Target, a TlpA family protein disulfide reductase from a Gemmatimonadota bacterium: MAAVLALATAPLAGQQVGSTATPITVTDLNGAEVRLDARAAGKPMLLEFWATWCEVCEALMPTVRAAHARFGQQVDFVGINVTVNESKARVARWVEREKPPYRVMYDARGVAVRAFEAPATSYVVIIDAAGVIRYTGIGEDQDLQAQLSKVVAR

Starting design, a 64-residue minibinder: GPPPISFKELVLKYNEAVERHGQPDSPDDEEFYAGFTEEERDFLRSLPDPSPYASFEEFLAARQ

Predicted complex (target, then binder):
Amino acid sequence: MAAVLALATAPLAGQQVGSTATPITVTDLNGAEVRLDARAAGKPMLLEFWATWCEVCEALMPTVRAAHARFGQQVDFVGINVTVNESKARVARWVEREKPPYRVMYDARGVAVRAFEAPATSYVVIIDAAGVIRYTGIGEDQDLQAQLSKVVAR
Amino acid sequence: GPPPISFKELVLKYNEAVERHGQPDSPDDEEFYAGFTEEERDFLRSLPDPSPYASFEEFLAARQ
Repeated sequence: MAAVLALATAPLAGQQVGSTATPITVTDLNGAEVRLDARAAGKPMLLEFWATWCEVCEALMPTVRAAHARFGQQVDFVGINVTVNESKARVARWVEREKPPYRVMYDARGVAVRAFEAPATSYVVIIDAAGVIRYTGIGEDQDLQAQLSKVVAR
Repeated sequence: GPPPISFKELVLKYNEAVERHGQPDSPDDEEFYAGFTEEERDFLRSLPDPSPYASFEEFLAARQ
């Protein structure tokens, strides 16, 4: 006779800090498949879920640029476009004009949104080189350099 | 009506509609938006310019 412990579940919103990030395959703006797997790469990764219409994402952009200027050689910066209400062509034109500081994925099948349970645009996930989620946050007031300092030093 | 879906669920719903119908030609594309509630359509119509709302939930909360 085996007893199964039933746990009361926590709310399902985003992945929790301390959990292992599930490796995923997404597509870039050219339709090429890109594997996102920080552990296999041996390199920390920052994911931002964003859209061109997201005002909070625009307000966060200077913070992301500053973090990239400091850590871009040590951390893989990836922008996951949520694809709602904007075509790949519109996003590609935006990227050409604005030159965001990350590799852009056009997540048309919602693979990343599903895997990370993304609750909003401006959602940032920082994954260390062992594949462990070390930070999640939303909004324009995220201190990404402080968070990346902890991840790179590990 | 049924309770509002989450932002994640709205993103996935939109992706499925694009898979089925292709990109919509306008906010008034009845065939594309047929499966969306009035509130979901209102949110989607609000997005052509920068939006202060990072999620569907924030949009709905501001309307109440």

The site on the target includes loops around Trp53, Val82 to Asn85, and Glu117 to Thr121, along with helical residues such as Glu55, Glu58, Val113 and Arg114. The binder meets it mainly with its first helix and a loop running through positions 47 to 55. Every structure and binding outcome here comes from computation, not from measurement.

Each candidate is made from the incumbent, the best design so far, and compared with it. Replacements are always in the binder.

## Candidate 1: positions 7 and 33

What is the net effect on binding of histidine in place of Phe7 and phenylalanine in place of Tyr33? A large predicted loss. The incumbent's Phe7, in the first helix, packs against the target's Pro119, Ala120 and Thr121, while Tyr33 only grazes the target's Asn85. The candidate cannot be placed reliably on the target, so its contacts are unknown. A smaller, more polar ring at position 7 is the likelier cause, though neither replacement is tested alone.

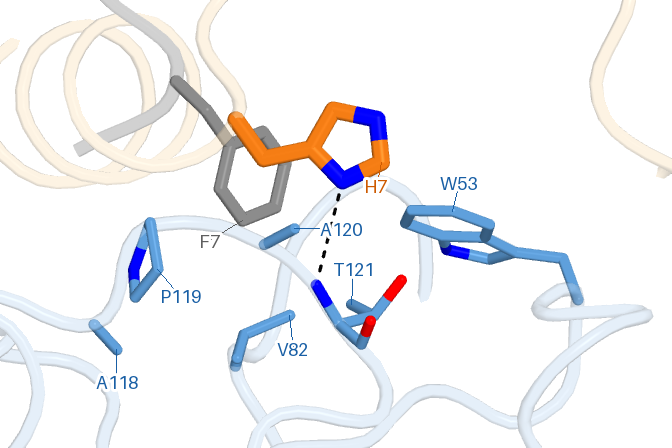
Histidine in place of Phe7 near the target's Pro119, Ala120 and Thr121, with the old side chain gray, the new one orange and target residues blue. In every panel, a dashed line is a polar contact in that particular model; the text counts only contacts that most of the models share.

## Candidate 2: positions 8 and 33

Is binding impaired by leucine in place of Lys8 and histidine in place of Tyr33? No, it is predicted to be preserved, and the incumbent stays. Leucine lies against the target's Val113 and Glu117 as lysine does, but cannot form the salt bridge to Glu117. His33, in the second helix, makes no lasting target contact. The salt bridge appears dispensable, perhaps because water competes for such charges.

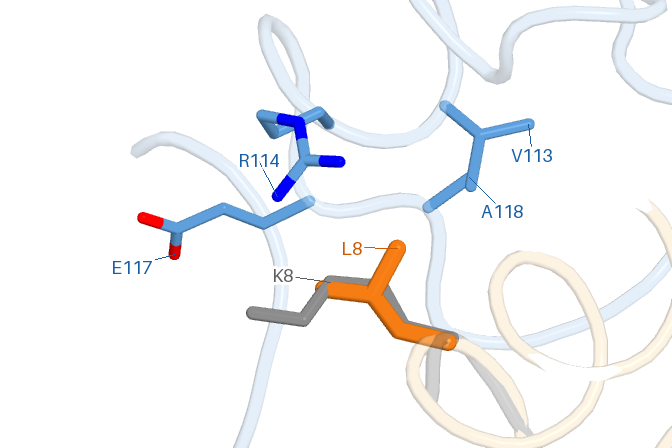
Leucine in place of Lys8, with the target's Val113, Arg114 and Glu117.

## Candidate 3: positions 8 and 50

With alanine in place of Lys8 and arginine in place of Pro50, does the binder hold on as well as before? Yes, and the prediction is better still. Ala8 still touches the target's Glu117 but gives up the salt bridge and the contact with Val113. The binder's Gln23 also leaves the target's Ser87. In the loop, Pro50 merely rests against the target's Glu55, whereas arginine adds salt bridges to Glu55 and Glu58. A positive charge facing this acidic patch plausibly explains the gain, but the credit cannot be divided. Both replacements enter the new incumbent.

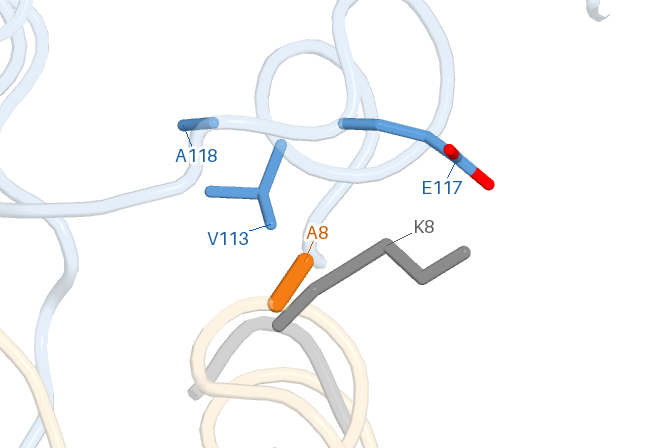
Alanine in place of Lys8, with the target's Val113, Glu117 and Ala118.

## Candidate 4: positions 12 and 14

What do asparagine in place of Leu12 and histidine in place of Tyr14 do to binding overall? They bring a large predicted loss. Leu12, in the first helix, covers the target's Gly110, Val113 and Arg114. Asparagine retains only Arg114, to which it hydrogen bonds. His14 keeps tyrosine's packing on the target's Val84 and bonds to the backbone of Asn85. The added hydrogen bonds may be poor compensation for lost nonpolar coverage.

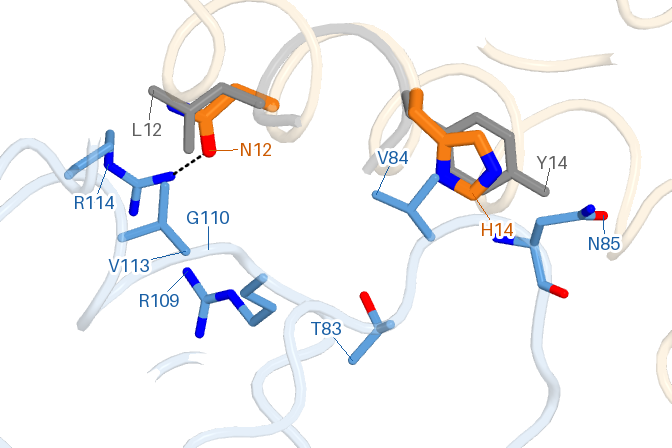
Asparagine in place of Leu12 and histidine in place of Tyr14, with the target's Val84, Asn85, Gly110, Val113 and Arg114.

## Candidate 5: positions 12 and 55

Does binding suffer with isoleucine in place of Leu12 and threonine in place of Ser55? Yes, severely, according to the prediction. Thr55, in the loop, meets the target's Ala120 just as serine does. Ile12 keeps the target's Arg114 but loses Gly110 and Val113. Isoleucine is as hydrophobic as leucine but branches nearer the backbone, which suggests that shape matters here, although Thr55 could share the blame.

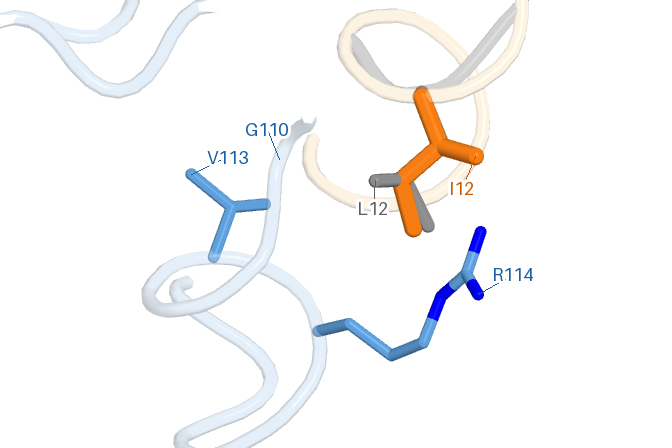
Isoleucine in place of Leu12, with the target's Gly110, Val113 and Arg114.

## Candidate 6: positions 12 and 51

Given lysine in place of Leu12 and threonine in place of Ser51, is the target held as firmly? No, the modelled hold is weaker. Lys12 loses leucine's packing and only brushes the target's Arg114, whose like charge may repel it. Thr51 preserves serine's backbone hydrogen bonds to the target's Trp53 and Glu55, and its packing on Trp53. The binder's Pro48 settles against the target's Asn85. The contacts point toward position 12 without clearing position 51.

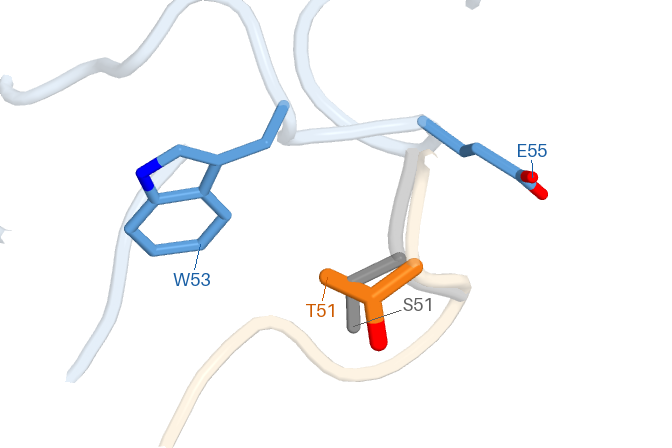
Threonine in place of Ser51, with the target's Trp53 and Glu55.

## Candidate 7: positions 12 and 52

What is the net result of glutamine in place of Leu12 and lysine in place of Pro52? A loss in predicted binding. Gln12 lies against the target's Arg114 but misses Gly110 and Val113. Pro52 packs on the target's Glu55, while lysine only skims Glu55 and Val56 and forms no salt bridge. Both positions lose packing, and removing proline may also loosen the loop.

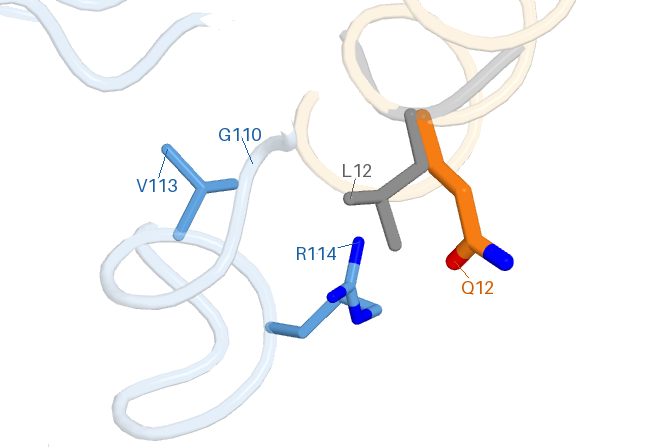
Glutamine in place of Leu12, with the target's Gly110, Val113 and Arg114.

## Candidate 8: positions 51 and 57

Is binding impaired by threonine in place of Ser51 and phenylalanine in place of Glu57? Yes, it is predicted to weaken. Thr51 again retains serine's contacts. Glu57, in the fourth helix, lightly touches the target's Pro119, and phenylalanine finds no steady partner. The binder's Phe7 and Pro48 even gain packing on the target's Val82 and Asn85, respectively, so the contacts do not explain the decline. Both candidates carrying Thr51 fall behind, which casts some suspicion on it.

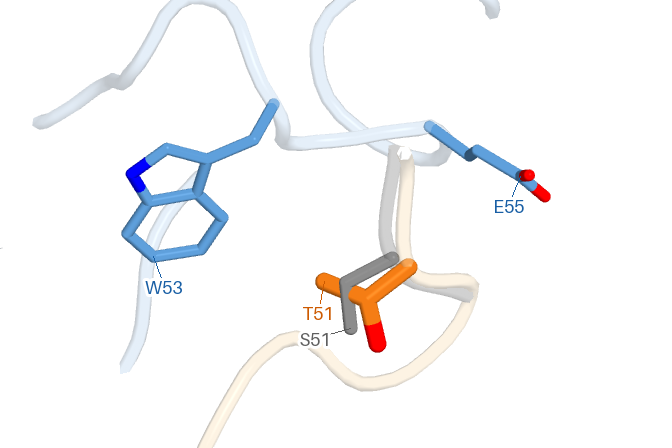
Threonine in place of Ser51, beside the target's Trp53 and Glu55.

## Candidate 9: positions 7 and 8

Does the binder keep its hold with isoleucine in place of Phe7 and glutamate in place of Ala8? No, it is predicted to hold far less well. No dependable bound arrangement emerges. Isoleucine lacks the broad ring that the incumbent lays on the target's Pro119 to Thr121, and glutamate puts a negative charge where alanine touches the target's Glu117. Either could be responsible.

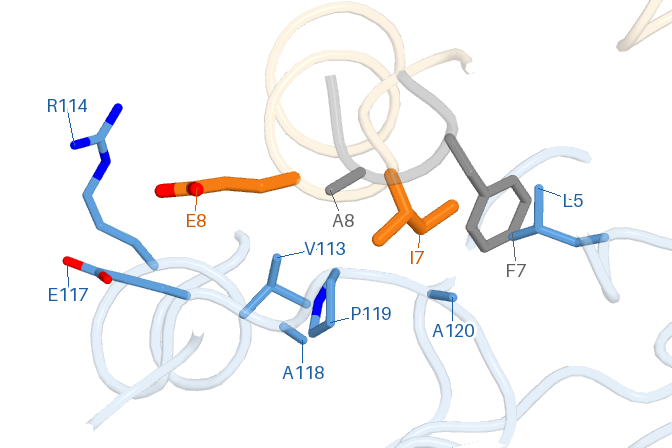
Isoleucine in place of Phe7 and glutamate in place of Ala8, with the target's Val113, Glu117, Pro119 and Ala120.

## Candidate 10: positions 47 and 57

On balance, how does binding respond to isoleucine in place of Leu47 and asparagine in place of Glu57? With a predicted loss. Ile47, in the loop, packs on the target's Trp53 and Asn85 as leucine does. Asn57 gives up only a faint contact with the target's Pro119. These small differences do not account for the result, though both candidates that remove Glu57 fare worse.

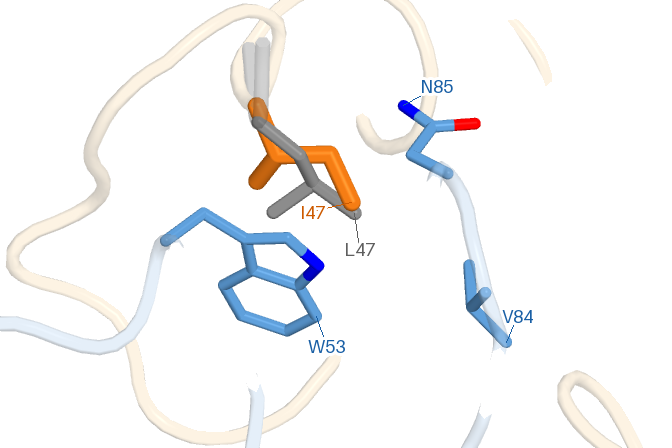
Isoleucine in place of Leu47, with the target's Trp53, Val84 and Asn85.

## Candidate 11: positions 12 and 47

Is binding harmed by phenylalanine in place of Leu12 and threonine in place of Leu47? Yes, in the model it is. Despite its size, Phe12 contacts only the target's Arg114, losing Gly110 and Val113 like every other substitute for this leucine. Thr47 stays on the target's Trp53 but trades packing on Asn85 for a hydrogen bond. Poorer nonpolar fit at either position could explain the decline.

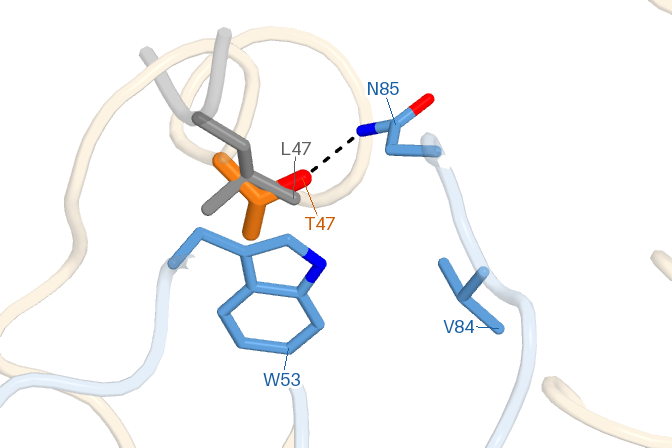
Threonine in place of Leu47, with the target's Trp53, Val84 and Asn85.

## Candidate 12: positions 7 and 48

With asparagine in place of Phe7 and tyrosine in place of Pro48, is the grip on the target maintained? No, the computed grip is much poorer. The candidate has no trustworthy position on the target. In the incumbent, Pro48 is marginal, just reaching the target's Asn85 and Arg90, while Phe7 packs on Pro119 to Thr121. Histidine, isoleucine and asparagine at position 7 all accompany the same failure, each with a different partner replacement, suggesting that the phenyl ring is an anchor.

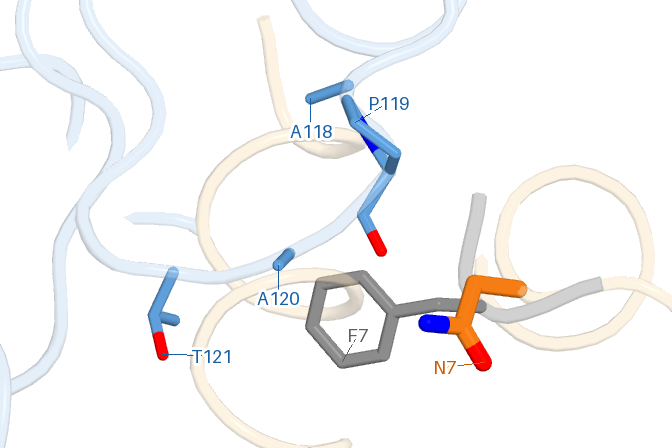
Asparagine in place of Phe7, with the candidate overlaid on the incumbent's pose beside the target's Pro119, Ala120 and Thr121.

## Candidate 13: positions 48 and 49

What is the net effect of threonine in place of Pro48 and proline in place of Asp49? A gain in predicted binding. Pro48 grazes the target's Asn85 and Arg90, and Asp49 its Thr52 and Trp53, whereas both new residues graze only Trp53. Next door, however, the binder's Arg50 gains a backbone-to-backbone hydrogen bond with the target's Trp53. Shifting the rigid proline along by one position may shape the loop to make that bond. The pair is carried forward in the new incumbent.

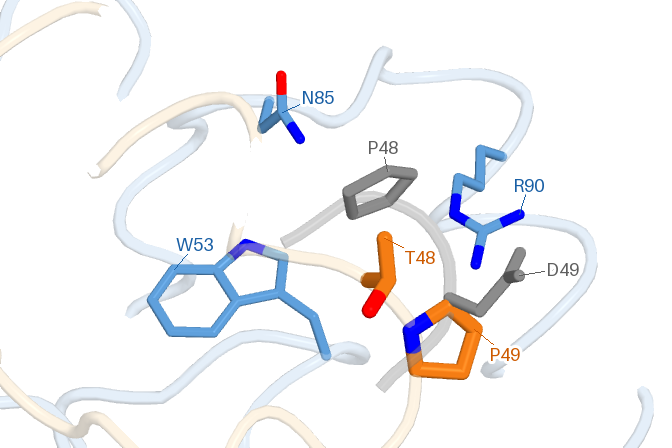
Threonine in place of Pro48 and proline in place of Asp49, with the target's Trp53, Asn85 and Arg90.

## Candidate 14: positions 15 and 47

Is binding impaired by leucine in place of Asn15 and isoleucine in place of Leu47? No, the prediction is about level, so the incumbent remains. Asn15, in the first helix, hydrogen bonds to the target's Thr83 and packs on Ala108. Leucine substitutes glancing contacts with the target's Val82, Thr83 and Asp107 to Gly110. Ile47 keeps leucine's partners. The binder's Arg50 loses its backbone bond, but Thr48 bonds to the target's Asn85, Pro52 packs on its Glu55, and Ala54 on its Val56. Gains and losses may cancel.

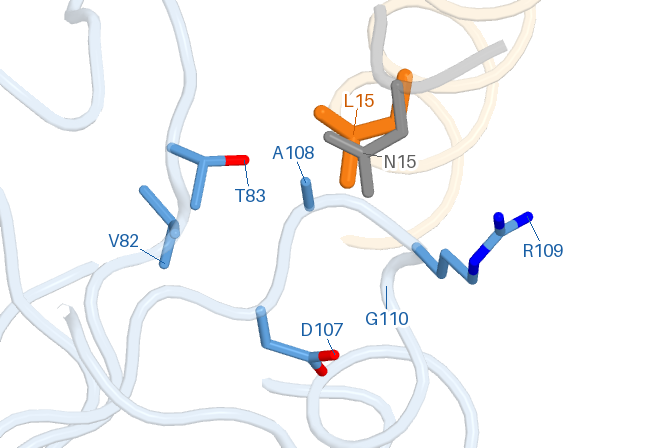
Leucine in place of Asn15, with the target's Val82, Thr83 and Asp107 to Gly110.

## Candidate 15: positions 47 and 54

Does the binder hold on as well with phenylalanine in place of Leu47 and glycine in place of Ala54? No, it is expected to hold much less well. Phe47 adds the target's Val84 to leucine's contacts, and Gly54 keeps alanine's backbone bonds to the target's Thr121. The binder's Arg50 loses its backbone bond to the target's Trp53, but candidate 14 tolerates that, so the contacts leave the size of the drop unexplained. A bulky ring may displace the loop, or glycine may make it too flexible.

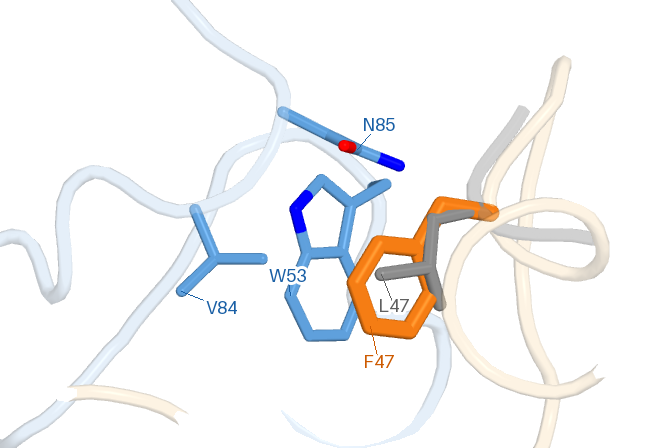
Phenylalanine in place of Leu47, with the target's Trp53, Val84 and Asn85.

## Candidate 16: positions 15 and 23

What net change follows from leucine in place of Asn15 and leucine in place of Gln23? Essentially none is predicted, and the incumbent stands. Leu15 again exchanges the hydrogen bond to the target's Thr83 for scattered light contacts. Gln23, in a loop, only brushes the target's Glu86 and Tyr106, and leucine there has no regular contact. Two level results with Leu15 suggest that this hydrogen bond is not essential.

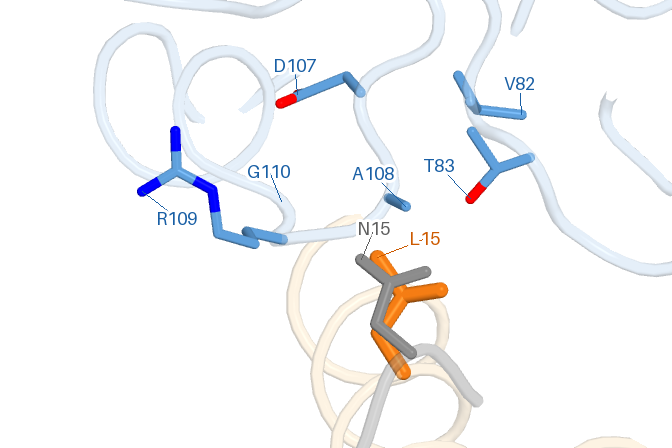
Leucine in place of Asn15, near the target's Thr83, Ala108 and Gly110.

## The resulting design

The best design overall is candidate 13: GPPPISFAELVLKYNEAVERHGQPDSPDDEEFYAGFTEEERDFLRSLTPRSPYASFEEFLAARQ

It carries alanine in place of Lys8, threonine in place of Pro48, proline in place of Asp49 and arginine in place of Pro50. Its predicted binding is far better than the starting design's, and its interface is modelled with confidence. In that model, the binder's Arg50 pairs its charge with the target's Glu58, and the binder's Glu57 packs on the target's Leu7.

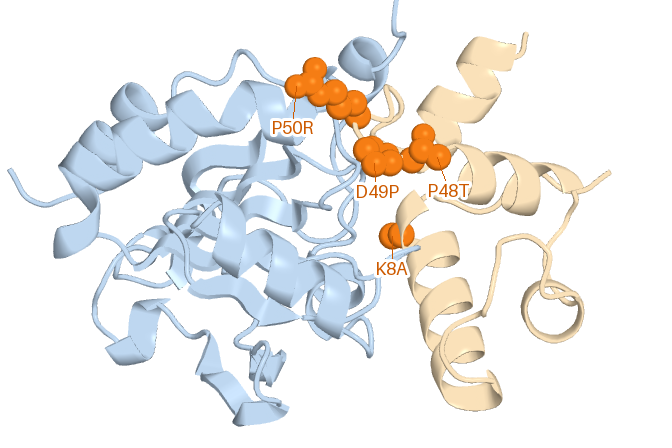
The whole final complex, with the target pale blue, the binder pale orange and side chains that differ from the start as orange spheres.

## What this target wants

Since every candidate changes two residues, preferences at single positions are inferences. On the binder's first helix, the predictions favor phenylalanine at 7, against the target's Pro119 and Ala120, and leucine at 12, against its Gly110 and Arg114. Val11 and Tyr14 remain on the target's Val84. Position 8 accepts alanine or leucine and needs no salt bridge, while position 15 accepts asparagine or leucine.

In the binder's loop, the predictions favor a medium-sized aliphatic residue at 47 against the target's Trp53, threonine and proline at 48 and 49, and arginine at 50 facing the target's acidic patch. Ser51 and Ala54 are best retained, with their backbones bonding to the target's Trp53, Glu55 and Thr121.

The predictions argue most consistently against replacing Phe7 or Leu12, even with other hydrophobic residues. More tentatively, they discourage glutamate at 8, histidine at 14, phenylalanine or threonine at 47, threonine at 51 or 55, glycine at 54, and removing Pro52 or Glu57.